Reading a nanobody interface, one candidate at a time

The target is an ABM domain-containing protein from Verrucomicrobiota, possibly one domain of a longer chain. The site is a helical surface mixing charged and hydrophobic side chains.

Target sequence: MTTAKPVIVHAGLRVKDGAADEFIKLASSVVEETRKEPGCVRYQLLQDVFDRQTFYFFEEYADENAYQEHRTKPYMTAFRPERERLLDKYLGVRIMSERFIS

Starting nanobody: QVQLQESGGGLVQAGGSLRLSCAASGQTSDILRMGWFRQAPGKEREFVALILWLLGVPYYADSVQGRFTISRDNAETTVYLQMNSLKPEDTAVYYCAAREIYGRGAPDEFQYWGQGTQVTVSS

Predicted starting complex, target first:
């Protein structure tokens, strides 16, 4: 039986004016590679409908180890400086687990 | 629409080196990956190397790891394959391939292919 506790991550950021298209392209590479990870349950890049510079990543990993493995991937290491170059500000990161009990 | 043109193939003795080039033209701004595949006579086409175009992260087949190096030139939309320590088993037609961000199909499919360039490694 599984004893895994899924890890859910919501991360928000706002990119610089004019940077949205470039950010989408960079992040799309990350989305494609991350979805190939065996421990990745969900990985979504979301863009605010009205504020086109605002983005969220909605992520779910099978367990804590899967989450930590994702963070060390070469494409994550390569992505971070590019994200920083395009970034206006971070909107926050929440690392969560489901509190459903039935 | 993207067109790919390979060059740099040829005949080389075992232990030698070759450098392949693949220039992309057309609507190249949405390329997400570029890479190399090869096909030897009577065999299926096999993966050799790819590079995540925007992030610069390379991937290699086990059979070429440590001998081949993939690299890119963003200004010319060109990918290179430096092939060192060549073996007769590396003899094949080498194909350049590209995947774009908005292309339909499976995430690991490539939509654009070059005509191929022959690499022959003599013993």

Every structure and binding effect here is computed, not measured. Numbering is sequential along each chain, with no antibody scheme. Changes are always in the binder, and target residues are marked as such. Each candidate is made from, and compared with, the incumbent, the best design so far.

1. What does W53M/L54F/P107L do? In CDR2, W53 has no steady contact and L54 packs against target K25 and L26; P107 in CDR3 grazes target E32. Prediction: the modelled interface improves, and this becomes the incumbent. F54 keeps the same partners, M53 stays unengaged, L107 lies against target E32 and R35, and binder D108 gains a salt bridge to target K36. The added contacts may help, but no single change can be credited.

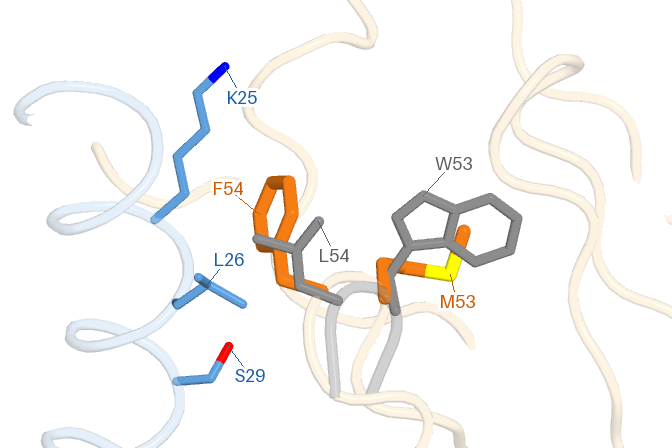
L54F and W53M near target K25, L26 and S29, with old side chains gray, new ones orange and target residues blue. Dashes in these pictures mark polar contacts in a single prediction; the text follows the consensus of the predictions, so the two can differ.

2. How does F54P/V57L/R99T fare? F54 covers target K25 and L26, V57 rests on target P74 and Y75, and R99 in CDR3 pairs with target E32. Prediction: the candidate is far less likely to bind, by the model. No reliable pose emerges. Losing the charge pair or constraining CDR2 with proline could each be responsible.

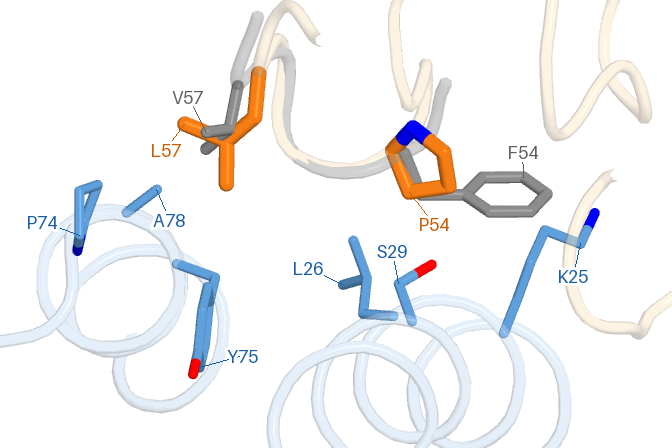
V57L and F54P beside target K25, L26, P74 and Y75.

3. Does the conservative pair R33K/I101L matter? R33 in CDR1 forms salt bridges with target E32 and E33, close to target K36; I101 packs against target I24, K25 and S28. Prediction: it is expected to bind more tightly and takes over as incumbent. K33 keeps both bridges while L101 only brushes its neighbours, so the contacts leave the gain unexplained.

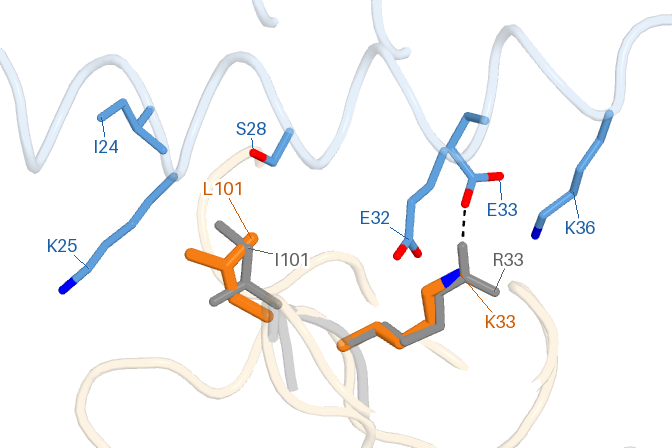
R33K and I101L with target I24, K25, S28, E32, E33 and K36.

4. What follows from V57I/Y59H/L107W? V57 touches target P74 and Y75, Y59 in CDR2 packs against and hydrogen-bonds to target E33, and L107 meets target E32 and R35. Prediction: the set is strongly deleterious, with no trustworthy pose. The larger side chains at 57 and 107 may not fit, or histidine may replace tyrosine poorly.

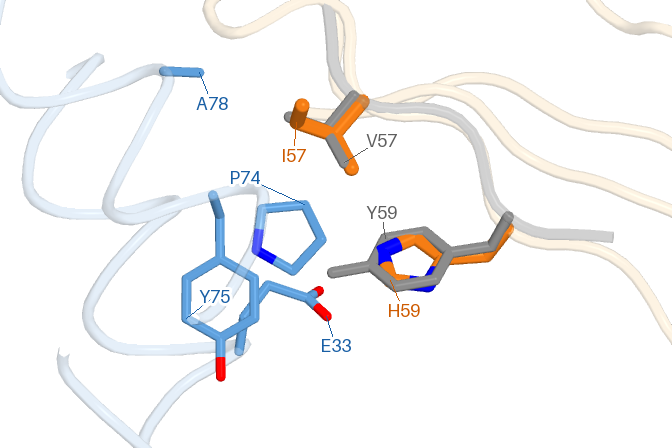
V57I and Y59H near target E33, P74 and Y75.

5. What about S29D/L55I? Binder S29 in CDR1 makes a backbone hydrogen bond to target K25, and L55 in CDR2 nestles among target L26, S29, A78 and F79. Prediction: the modelled interface deteriorates sharply. D29 keeps the backbone bond, but I55 trades target A78 and F79 for Y75, and binder K33 loses its bridge to target E33. Isoleucine branches nearer the backbone and may suit this hydrophobic patch less well, though S29D could contribute.

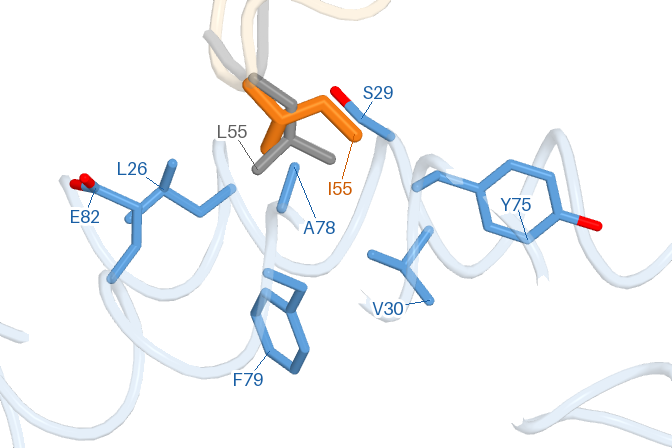
L55I among target L26, S29, Y75, A78 and F79.

6. What does K33P do alone? K33 bridges to target E32 and E33. Prediction: binding is expected to be much weaker, and the model settles on no dependable pose. Proline removes the positive charge facing these glutamates and restricts the backbone; either could explain the loss.

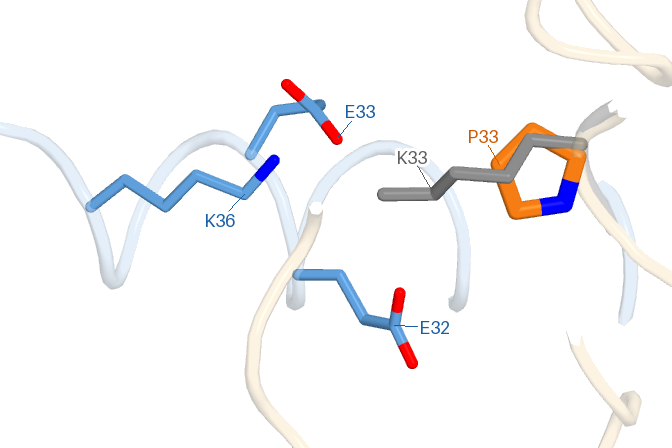
K33P, overlaid on the incumbent's pose, with target E32, E33 and K36.

7. How does D30I/D108Y compare? D30 in CDR1 forms a salt bridge with target K25, while D108 has no steady contact in this incumbent. Prediction: the pair is deleterious. I30 disengages, and Y108 packs against target K36. The new packing probably fails to repay the lost charge pair.

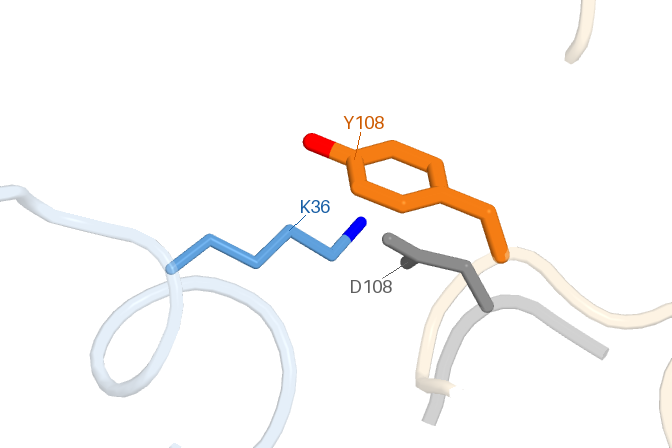
D108Y beside target K36.

8. What happens with F54L/L101I, which restores two starting residues? F54 lies on target K25 and L26, and L101 skims target I24, K25 and S28. Prediction: the pair is about neutral, and the incumbent stays. L54 keeps the same partners and I101 packs against target K25 and S28, while binder L32 loses target E32 and binder L55 loses target S29. Both positions appear to accept either hydrophobic residue.

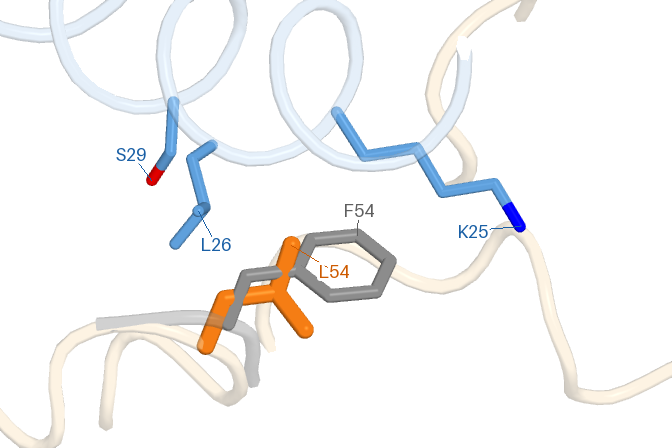
F54L with target K25, L26 and S29.

9. Where does L32Y/K33D lead? L32 in CDR1 sits against target S28, S29 and E32, and K33 pairs with target E32 and E33. Prediction: binding becomes far less likely, by the model. No convincing pose is found. Aspartate would face two like charges, a plausible cause, although the bulkier tyrosine may also interfere.

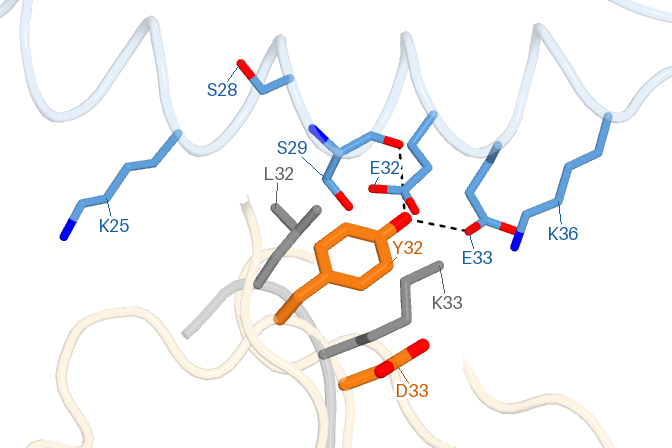
L32Y and K33D near target S28, S29, E32 and E33.

10. What is the effect of F54L/Y59A? F54 contacts target K25 and L26; Y59 packs and hydrogen-bonds at target E33. Prediction: the candidate is modelled to bind more weakly. L54 retains its partners, A59 reaches nothing steadily, and binder L32 and L55 lose the same contacts as in candidate 8. Since that candidate also carries F54L and is neutral, removing the ring at 59 is the likelier cause.

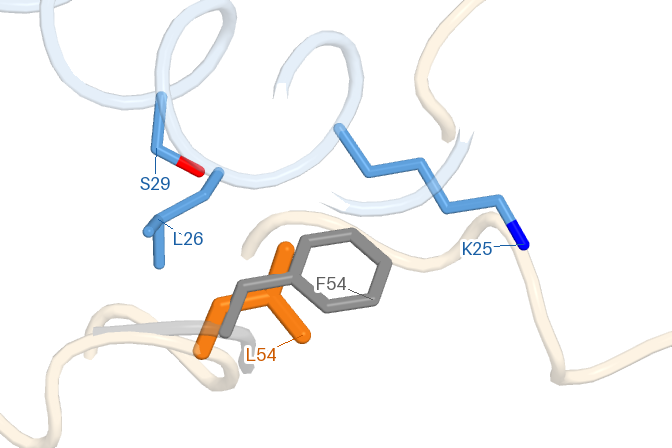
F54L against target K25, L26 and S29.

11. How does the model receive L52N/D108E? L52 in CDR2 packs against target E33, and D108 lacks a steady partner. Prediction: the pair is severely deleterious, leaving no credible pose. Polar asparagine may fail to replace leucine's packing against the glutamate's carbon chain, but the two changes are not separated.

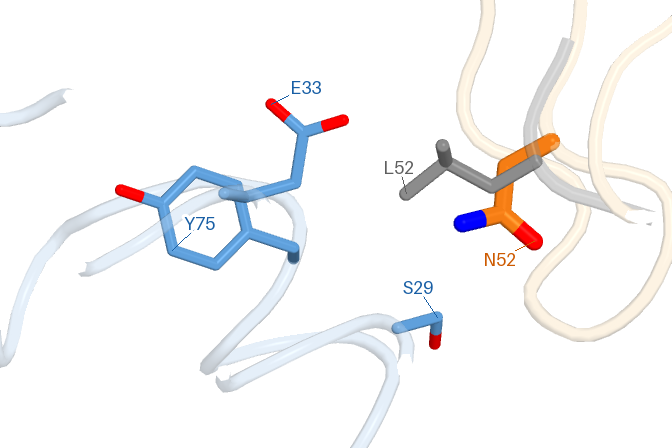
L52N near target S29, E33 and Y75.

12. What comes of D30Q/F54D? D30 pairs with target K25, and F54 packs against that lysine and target L26. Prediction: much weaker binding is expected, and the pose is uncertain. Glutamine gives up the salt bridge, and aspartate puts a charge where hydrophobic residues fit. Both may cost something.

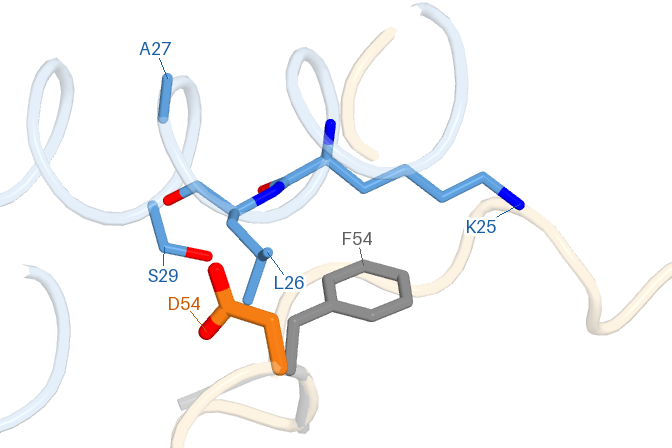
F54D, overlaid on the incumbent's pose, with target K25, L26, A27 and S29.

13. Does Y102G make a difference? Y102 in CDR3 makes only glancing contact with target I24. Prediction: the change is beneficial, giving a new incumbent. G102 has no steady contact, and binder K33 loses its bridge to target E32. These contacts do not account for the gain; glycine may let the loop settle more comfortably.

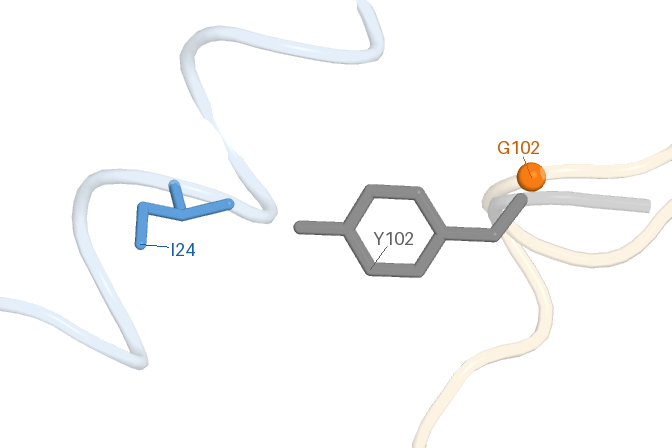
Y102G beside target I24.

14. What does L55V do? L55 touches target L26, S29, A78 and F79. Prediction: the modelled interface deteriorates greatly. V55 reaches only target A78, although binder R99 adds packing against target E32. Valine seems too short to span the patch, and this time no second change shares the blame.

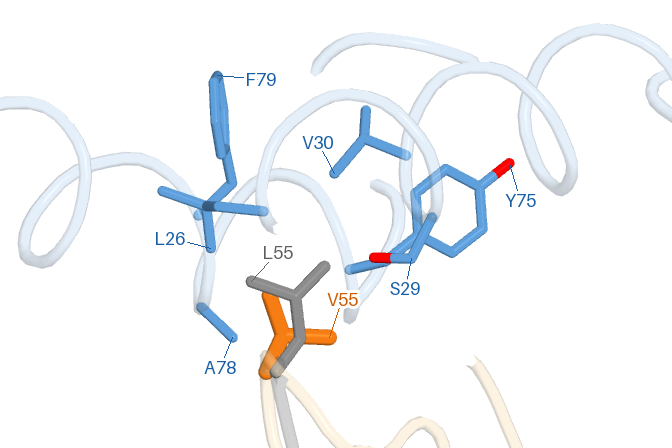
L55V among target L26, S29, A78 and F79.

15. How does L52V/Y59F turn out? L52 packs against target E33, to which Y59 donates a hydrogen bond. Prediction: the candidate is expected to bind far more weakly. V52 still touches target E33, and F59 packs against target E33 and Y75 without the bond. Binder K33 regains target E32, but binder L55 loses target S29 and L107 loses target K36. The shorter valine or the missing hydroxyl could be at fault.

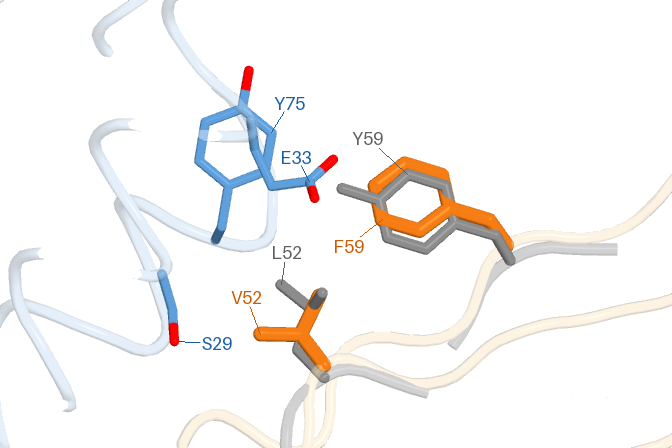
Y59F and L52V with target S29, E33 and Y75.

16. And Y59F/R104G? Y59 hydrogen-bonds to target E33, while R104 in CDR3 has no steady contact. Prediction: the modelled interface is essentially no better or worse, so the incumbent remains. F59 again packs against target E33 and Y75, and G104 is unengaged; binder L32 gains target K25 as L55 loses target S29. Unless R104G compensates, the hydroxyl is dispensable, which points to L52V in candidate 15.

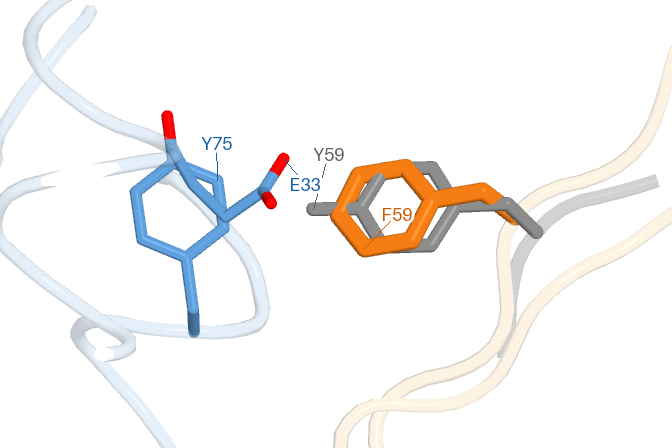
Y59F beside target E33 and Y75.

17. What results from L55M/Y59E? L55 spans target L26, S29, A78 and F79, and Y59 bonds to target E33. Prediction: the candidate is less likely to bind, by the model. M55 keeps those partners and adds target V30 and Y75, but E59 brings a negative charge close to target E33. Repulsion and the lost ring probably outweigh any benefit, and methionine's own effect remains unknown.

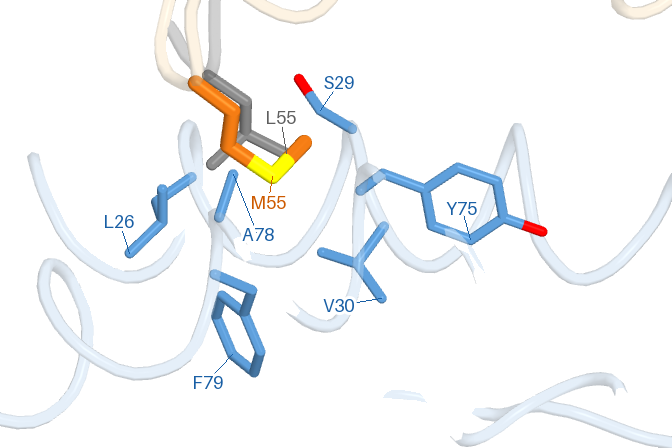
L55M among target L26, S29, V30, Y75, A78 and F79.

The best design overall is candidate 13, carrying R33K/W53M/L54F/I101L/Y102G/P107L. It is predicted to bind far more tightly than the start, with moderate confidence in the modelled interface.

Final nanobody: QVQLQESGGGLVQAGGSLRLSCAASGQTSDILKMGWFRQAPGKEREFVALILMFLGVPYYADSVQGRFTISRDNAETTVYLQMNSLKPEDTAVYYCAARELGGRGALDEFQYWGQGTQVTVSS

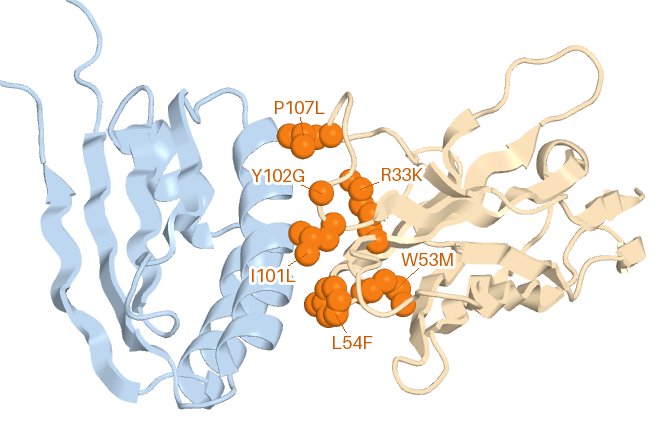
The whole final complex, with the target pale blue, the binder pale orange and side chains that differ from the start as orange spheres.

Against this target, the predictions favor hydrophobic CDR2 residues flanked by complementary charges. Leucine at binder 55 reaches across target L26, S29, A78 and F79, and phenylalanine or leucine at 54 covers target K25 and L26. Leucine at 52 and an aromatic ring at 59 meet target E33, while valine at 57 rests on target P74 and Y75. Around them, binder D30 pairs with target K25, K33 with target E33, and R99 with target E32. In CDR3, the favored design has leucine at 107 against target E32, R35 and K36, and glycine at 102.

The predictions argue most directly against valine at 55 and proline at 33. With less certainty, since the changes come in combinations, they disfavor acidic residues at 33, 54 or 59, shorter or polar residues at 52, and giving up the charges at 30 and 99.